# Tuning a minibinder against a MarR family regulator

Our starting design was an 86-residue helical minibinder, modelled with its third and fourth helices lying against a bacterial DNA-binding transcriptional regulator of the MarR family. Every structure and binding effect here was predicted by computation, and none was measured.

Here is the target: MESSELLGTRLRLLLDLLDDGVTALYPSLGLEGFRPRFTPILRQLAAEGPASIRDLARAIGVTHSAASQTVAQMAKEELVTLSPGADARQRIVRLTSRAEALLPALDREWAATSAAAAELDAELPYPLSRLVDEALEALRRRPMRDRISESARRL

And here is the starting binder: PPPLYTPDMTLDELIAYTRRVLRAHGEDEVAADFERLVAAAGPERFEALVEEWFAPYLAEPEPYQTDEEAGNQALDFVDFLDEQAQ

Predicted complex (target, then binder):
């Protein structure tokens, strides 16, 4: 199989392998109810303070509804509270004491994950992390759909 | 209380239930804003917005929710509609 064939399928497998073990460590760190999708919101709130769901969505680059659902799940896990904002339609999301108490353990887990990724990068002829960044930039500049369309015209 | 939206609900049922949830949550002014935003979108646009908003909720259903959770979901939905109207 040529290295460029089934790229999407192979990337999906790579992602599964990279994620192996990340969530498995959460119970041993007392993070059984924590889900990886909470991380961007948790980090945003820890760094910048309370925010509306609309502002969180914009800041972390997800849809408004994805942020709303994630915040609702974080609230069920008692990681955030919601209080009225100046705009009656908006709720202000704030970290709980429970979430703040978890931050040191989460920081250690994130550091361990980063260190493992750095070790993997070092084993490769070209760092995977850098290649991913470069691929994302290339695809933002010239989307895959345009690349496919142009290639199809030449065949 | 039941989820704000399920696949077997009509748009009219969603509108009526969302209004009731907002009023029960003490948000009569937001309920009025909701009515204006629905009317301004029109039926085709509103249907598209409902599909977009509820997609993650339908992908991971929550069959039980509290009155507070229902109210918060309804408020978030109206905030989304307002954002899309701008």
């Amino acid at each position: 199989m040529e290295s460029s064939e089934l790229l999407g399928t192979r990337l999906r497998l790579l992602l599964d392998l990279l994620d192996d073990g990340v969530t498995a460590l959460y119970p041993s760190l007392g993070l059984e109810g924590f889900r990886p999708r909470f991380t961007p919101i948790l980090r945003q709130l820890a760094a910048e303070g309370p925010a509306s769901i609309r502002d969180l969505a914009r800041a972390i680059g997800v849809t408004h509804s994805a942020a709303s659902q994630t915040v609702a799940q974080m609230a069920k896990e008692e990681l955030v509270t919601l209080s009225p904002g100046a705009d009656a339609r908006q709720r202000i999301v704030r970290l709980t004491s429970r979430a703040e108490a978890l931050l040191p353990a989460l920081d250690r887990e994130w550091a361990a994950t980063s260190a493992a990724a750095a070790e993997l990068d070092a084993e490769l002829p070209y760092p995977l992390s850098r290649l991913v960044d470069e691929a994302l930039e290339a695809l933002r500049r010239r989307p895959m759909r345009d690349r496919i369309s142009e290639s199809a015209r030449r065949l | 209380p039941p989820p704000l939206y399920t696949p077997d609900m009509t748009l009219d049922e969603l509108i009526a239930y969302t209004r009731r949830v907002l009023r029960a949550h003490g948000e009569d002014e937001v309920a009025a804003d909701f009515e204006r935003l629905v009317a301004a979108a029109g039926p085709e646009r509103f249907e598209a917005l409902v599909e977009e908003w509820f997609a993650p909720y339908l992908a991971e259903p929550e069959p039980y929710q509290t009155d507070e959770e229902a109210g918060n979901q309804a408020l978030d939905f109206v905030d989304f509609l307002d954002e899309q109207a701008q």

On the binder's third helix, W53, P56 and Y57 rested along the target helix bearing H64, S65, S68 and Q69. Around them, acids met bases: binder E60 paired with target R35 and R37, binder D79 and D82 with target R54, and binder D33 and D82 with target R89. Each mutant was made from the best design so far, the incumbent, and compared with it.

## 1. Positions 62 and 83

Swapping E to F at position 62 and E to D at position 83 was predicted to benefit binding. In a binder loop, E62 had leaned on target K76, and the ring extended that contact to A72 and Q73. On the fourth helix, the shorter D83 gave up polar links to target R58 and H64 for a salt bridge with R54. Either swap could have been responsible, and both were carried forward.

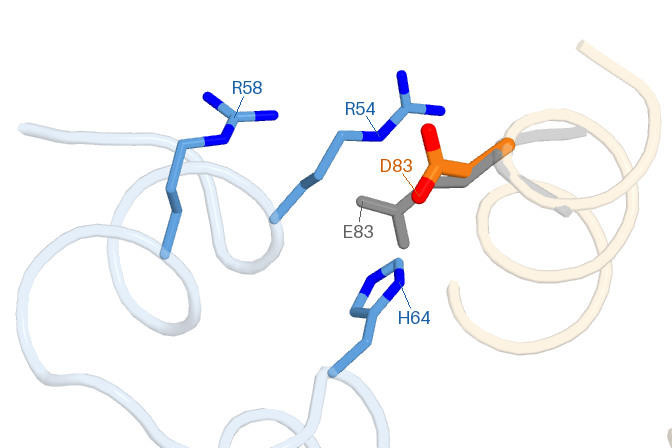
E to D at position 83 beside target R54, R58 and H64, with the old side chain gray, the new one orange and target residues blue. Each close-up shows one of several predicted models, with close polar atoms joined by dashes; only those that persist from model to model count as bonds in the text.

## 2. Positions 27 and 75

With E to R at position 27 and L to M at position 75, predicted affinity went down. Binder E27 had only grazed target A88, whereas arginine brought a positive charge near target R91. Binder M75 settled against target R89, which leucine had merely brushed. Repulsion was a plausible cause, though the swaps were not separated. The incumbent stayed.

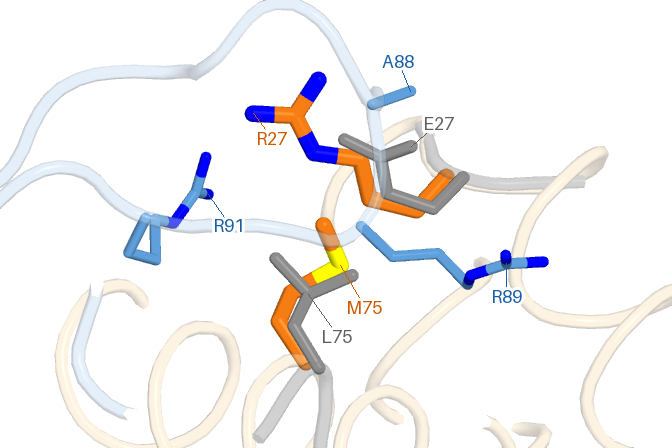
L to M at position 75 and E to R at position 27, with target A88, R89 and R91.

## 3. Positions 25, 53 and 80

With H to W at position 25, W to Q at position 53 and F to N at position 80, what we saw was far looser predicted binding. No reliable bound arrangement emerged. In the incumbent, H25 had hardly reached target R91, but W53 had covered target H64, S65 and S68, and F80 had also met H64. Replacing those two rings with polar amides may have removed important packing. The mutant was dropped.

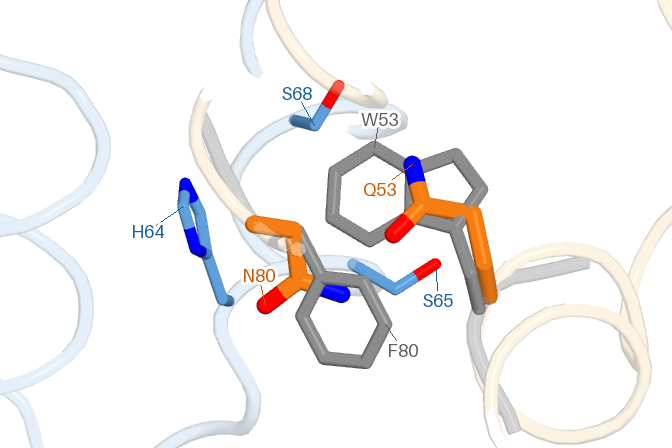
W to Q at position 53 and F to N at position 80, overlaid on the incumbent's pose with target H64, S65 and S68.

## 4. Positions 53 and 62

Swapping W to F at position 53 and F to E at position 62 left a much weaker predicted binder, so the incumbent held. Again the model could not place it with confidence. One swap shrank the ring beside target H64, S65 and S68, and the other removed the ring on target A72, Q73 and K76. Without new contacts to inspect, we could not apportion blame.

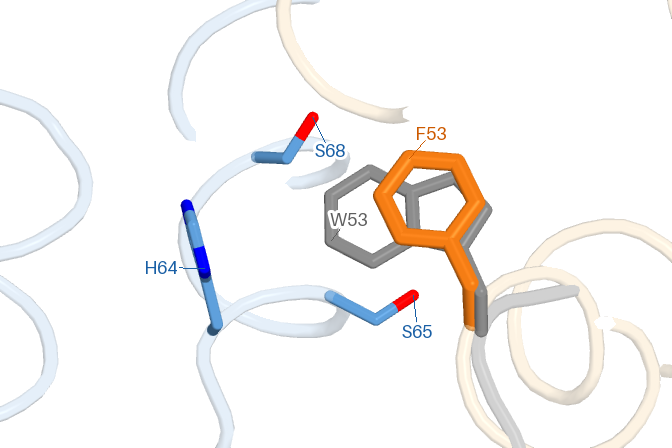
W to F at position 53, overlaid on the incumbent's pose with target H64, S65 and S68.

## 5. Position 76

Introduced alone, D to F at position 76 gave improved predicted affinity. The aspartate, on the binder's fourth helix, had touched and hydrogen-bonded to target S68. Phenylalanine lost that bond but spread across target I53, S68, L82 and R91. With isoleucine and leucine lining it, this patch probably suited a nonpolar side chain better than a small acid. This mutant became the incumbent.

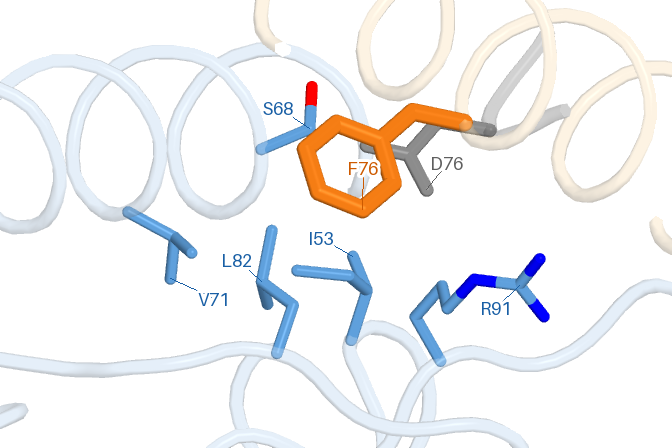
D to F at position 76 among target I53, S68, V71, L82 and R91.

## 6. Positions 69 and 82

In the mutant with E to G at position 69 and D to Q at position 82, predicted recognition of the target was far poorer. Binder G69 lost the salt bridge to target K76. Binder Q82 still rested on target R89, but the bridges to R54 and R89 vanished. Lost charge pairing was a likely cause, and glycine may also have loosened the helix. Neither swap was kept.

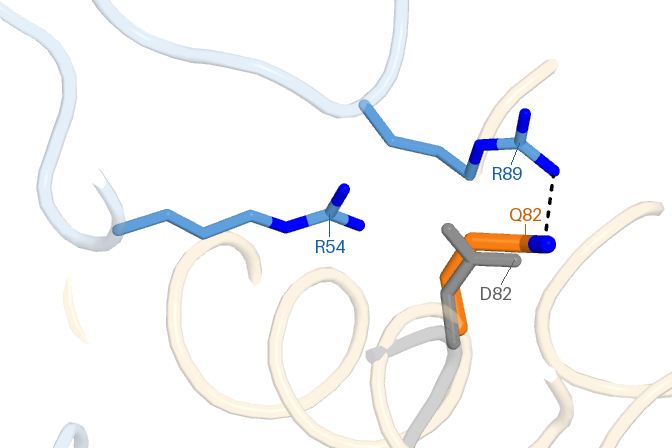
D to Q at position 82, with target R54 and R89.

## 7. Positions 27, 60 and 62

Together, E to Q at position 27, E to D at position 60 and F to E at position 62 were predicted to be roughly neutral. Binder Q27 lost a salt bridge that E27 had by now formed with target R91, and binder E62 only skimmed the surface. Binder D60 kept the bridges to target R35 and R37 and added hydrogen bonds to Q69 and Q73, perhaps compensating. The incumbent remained, although its F62 now looked dispensable in this setting.

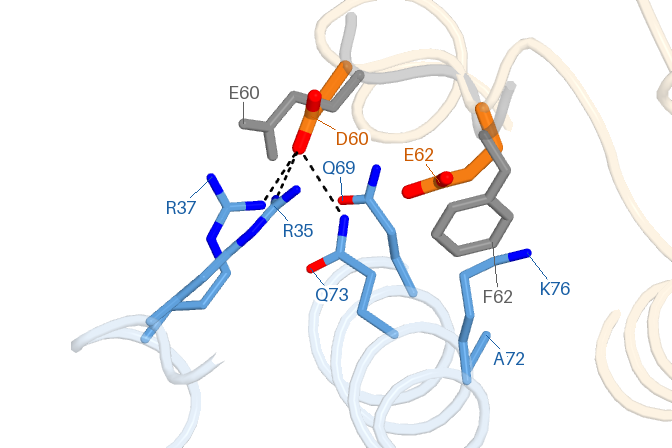
E to D at position 60 and F to E at position 62, with target R35, R37, Q69, A72, Q73 and K76.

## 8. Positions 62 and 76

For F to L at position 62 with F to I at position 76, predicted affinity stayed about the same. Binder L62 scarcely reached target K76, while binder I76 nestled against target S68, V71, A72 and L82. That suggested the patch could accept a branched nonpolar side chain in place of a ring. The incumbent was retained.

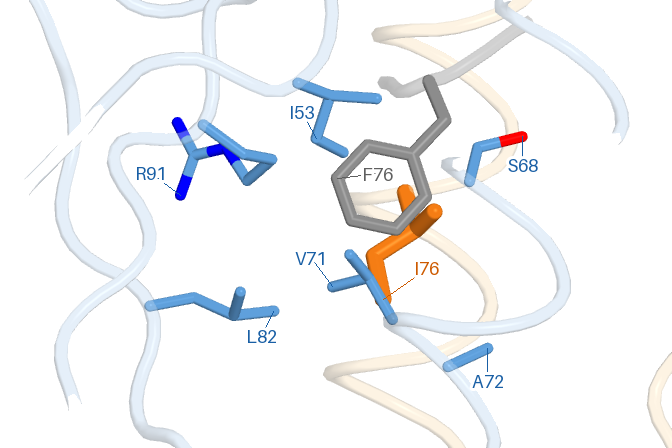
F to I at position 76 among target I53, S68, V71, A72, L82 and R91.

## 9. Position 82

With D to K at position 82, we saw far looser predicted binding. Aspartate had bridged target R54 and R89, but lysine found no lasting partner. Binder V30, V78 and D79 also lost packing against target A88, R89 and R54, respectively. This single swap isolated the position, where a positive charge between two arginines presumably turned attraction into repulsion. It was discarded.

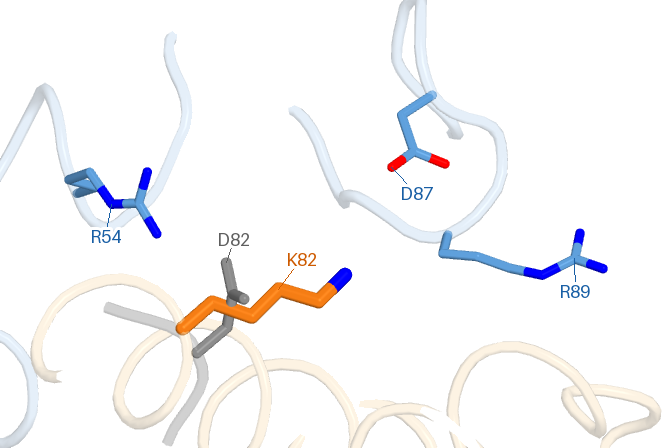
D to K at position 82, with target R54, D87 and R89.

## 10. Position 57

Swapping Y to I at position 57 left an about equally good predicted binder. Tyrosine had hydrogen-bonded to target S68 and the backbone of Q69, whereas isoleucine made only glancing contact with S65 and Q69. Those bonds apparently added little overall, perhaps because water could satisfy the same groups. The incumbent stood.

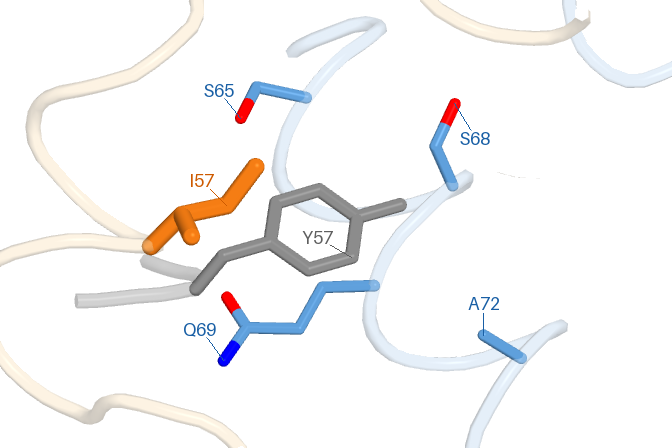
Y to I at position 57, with target S65, S68, Q69 and A72.

## 11. Positions 29, 53 and 57

Introduced together, E to Q at position 29, W to F at position 53 and Y to F at position 57 gave improved computed affinity. Position 29 had no stable contact before or after. Binder F53 lost a hydrogen bond to target H64 but lay against S65 and S68. Binder F57 shed tyrosine's hydrogen bonds and rested on target S68 and Q69. Elsewhere, binder F76 gained contact with target A72.

A snugger fit may have helped, but no single swap earned the credit. Notice that F53 had also appeared in mutant 4, so its company seemed to matter. All three swaps entered the incumbent.

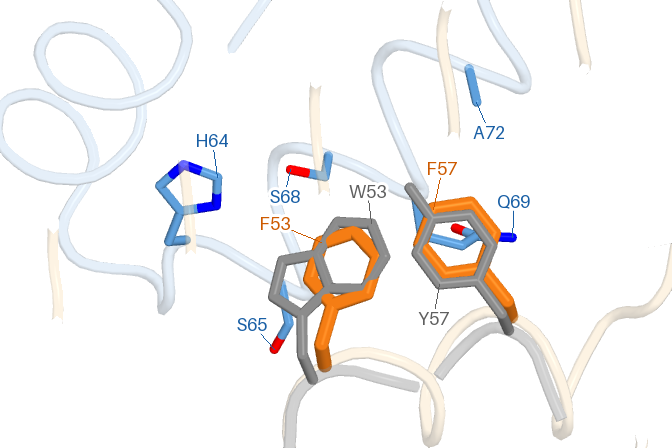
Y to F at position 57 and W to F at position 53, with target H64, S65, S68, Q69 and A72.

## 12. Positions 33, 53 and 80

With D to E at position 33, F to G at position 53 and F to Q at position 80, predicted recognition was far poorer, and no trustworthy complex emerged. Binder D33 had paired with target R89, while the two rings had covered target H64, S65 and S68. As in mutant 3, losing both rings was a reasonable suspect, though a third swap again clouded the case. The incumbent stayed.

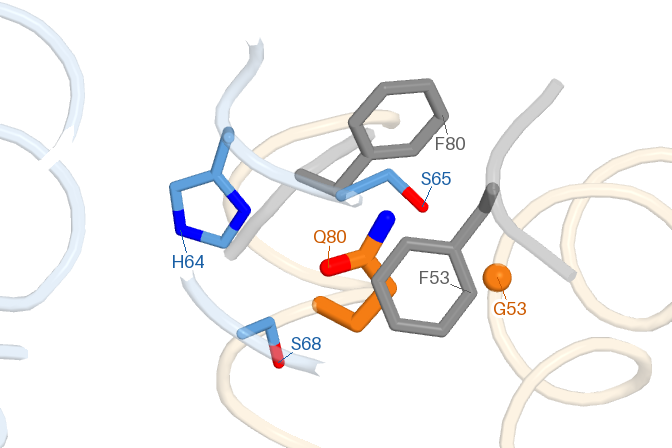
F to Q at position 80 and F to G at position 53, overlaid on the incumbent's pose with target H64, S65 and S68.

## 13. Positions 76 and 79

The combination of F to W at position 76 and D to N at position 79 was predicted to be highly detrimental. Tryptophan still covered target I53 and L82. Binder D79, however, had held target R54 through a salt bridge and a backbone hydrogen bond, and had bonded to H64, while asparagine only brushed H64. Binder D33 also lost its bridge to target R89. The missing acid seemed the likelier cause, but tryptophan's bulk could have contributed. Both swaps were dropped.

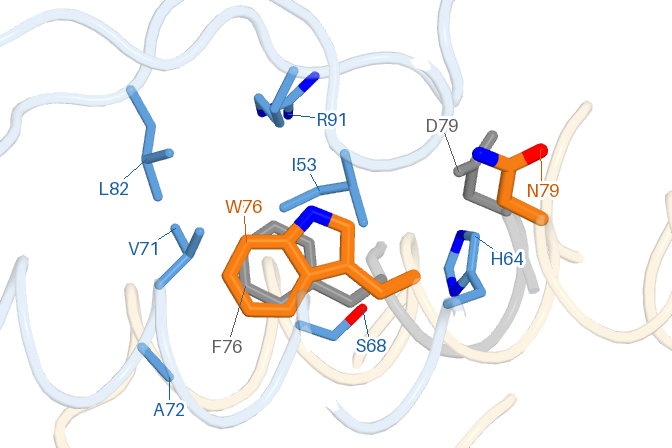
F to W at position 76 and D to N at position 79, with target I53, H64, S68, V71, A72, L82 and R91.

## 14. Positions 18 and 63

For T to V at position 18 with P to E at position 63, predicted affinity was essentially unchanged. Neither binder position, in the first helix and a loop respectively, engaged the target consistently before or after. The incumbent carried on.

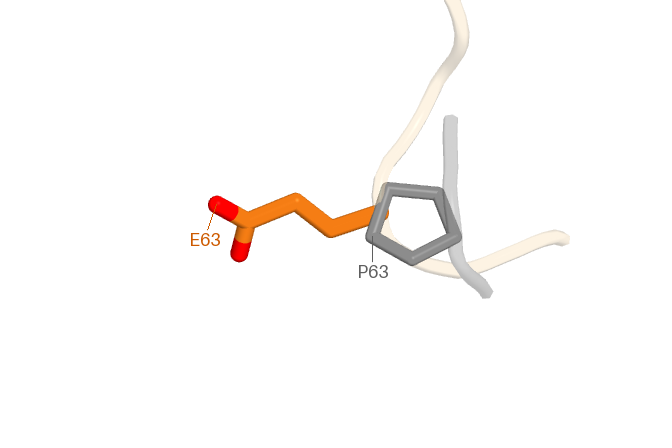
P to E at position 63, with no target residue near enough to draw.

## 15. Position 71

With G to Y at position 71, we saw roughly steady predicted binding. From the binder's fourth helix, tyrosine made a hydrogen bond to target R91 where glycine had offered no lasting contact. Meanwhile binder E27 lost its bridge to that same arginine, so gain and loss may have cancelled. The swap was not adopted.

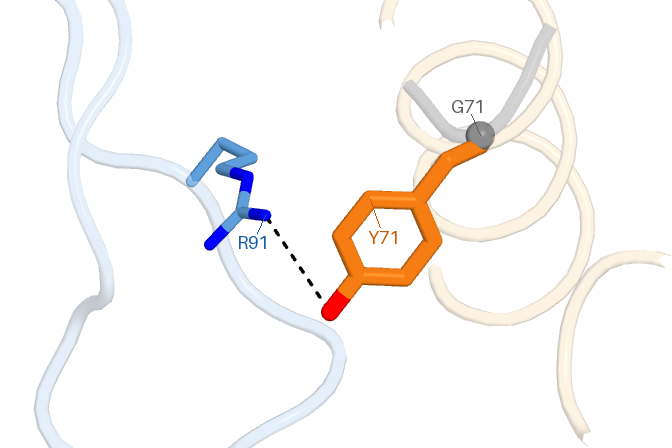
G to Y at position 71, with target R91.

## 16. Positions 18, 27 and 64

With T to V at position 18, E to A at position 27 and Y to G at position 64, predicted recognition remained about the same. Binder V18 stayed out of the interface, and G64 kept a backbone hydrogen bond with target K76. Binder A27 gave up the bridge to target R91, apparently at little cost. The incumbent was unchanged.

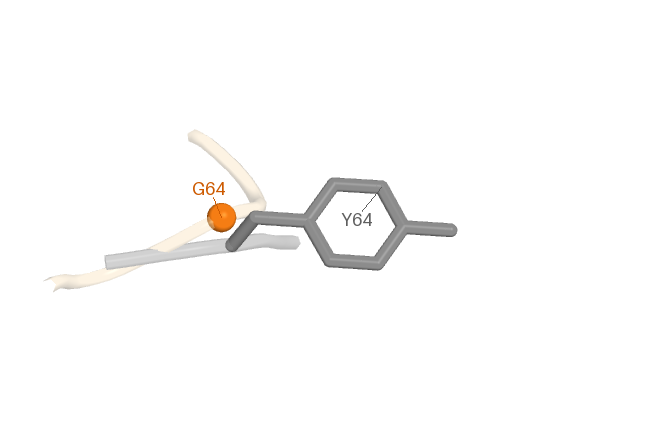
Y to G at position 64, with no target residue near enough to draw.

## What the predictions favored

The best design was mutant 11, predicted to bind far better than the start. It carried Q29, F53, F57, F62, F76 and D83, gathered from mutants 1, 5 and 11.

Here is its sequence: PPPLYTPDMTLDELIAYTRRVLRAHGEDQVAADFERLVAAAGPERFEALVEEFFAPFLAEPFPYQTDEEAGNQALFFVDFLDDQAQ

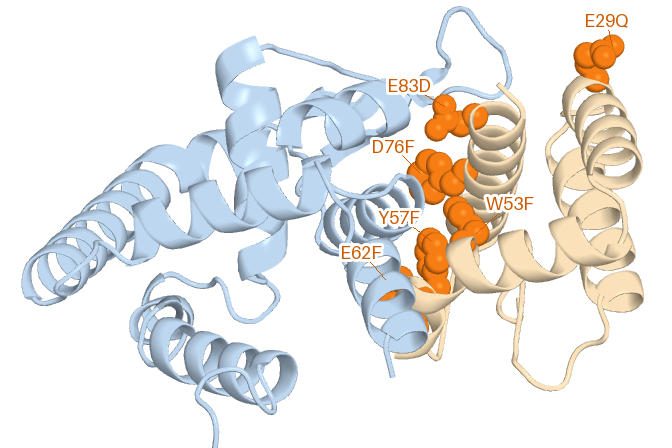
The whole final complex, with the target pale blue, the binder pale orange and side chains that differ from the start as orange spheres.

So what did this target want? The predictions favored nonpolar packing flanked by acids. The clearest cases were binder position 76, where phenylalanine, or apparently isoleucine, suited the patch around target L82, and position 82, where aspartate paired with target R54 and R89. Combined swaps also supported rings at binder positions 53 and 80 near target H64, S65 and S68, and acids at 79 and 69, facing target R54 and K76. Binder positions 57 and 62 were more forgiving.

The changes to avoid were a positive charge at binder position 82 and, less certainly, arginine at 27, neutralizing the acids at 69, 79 and 82, or stripping the rings from 53 and 80 together.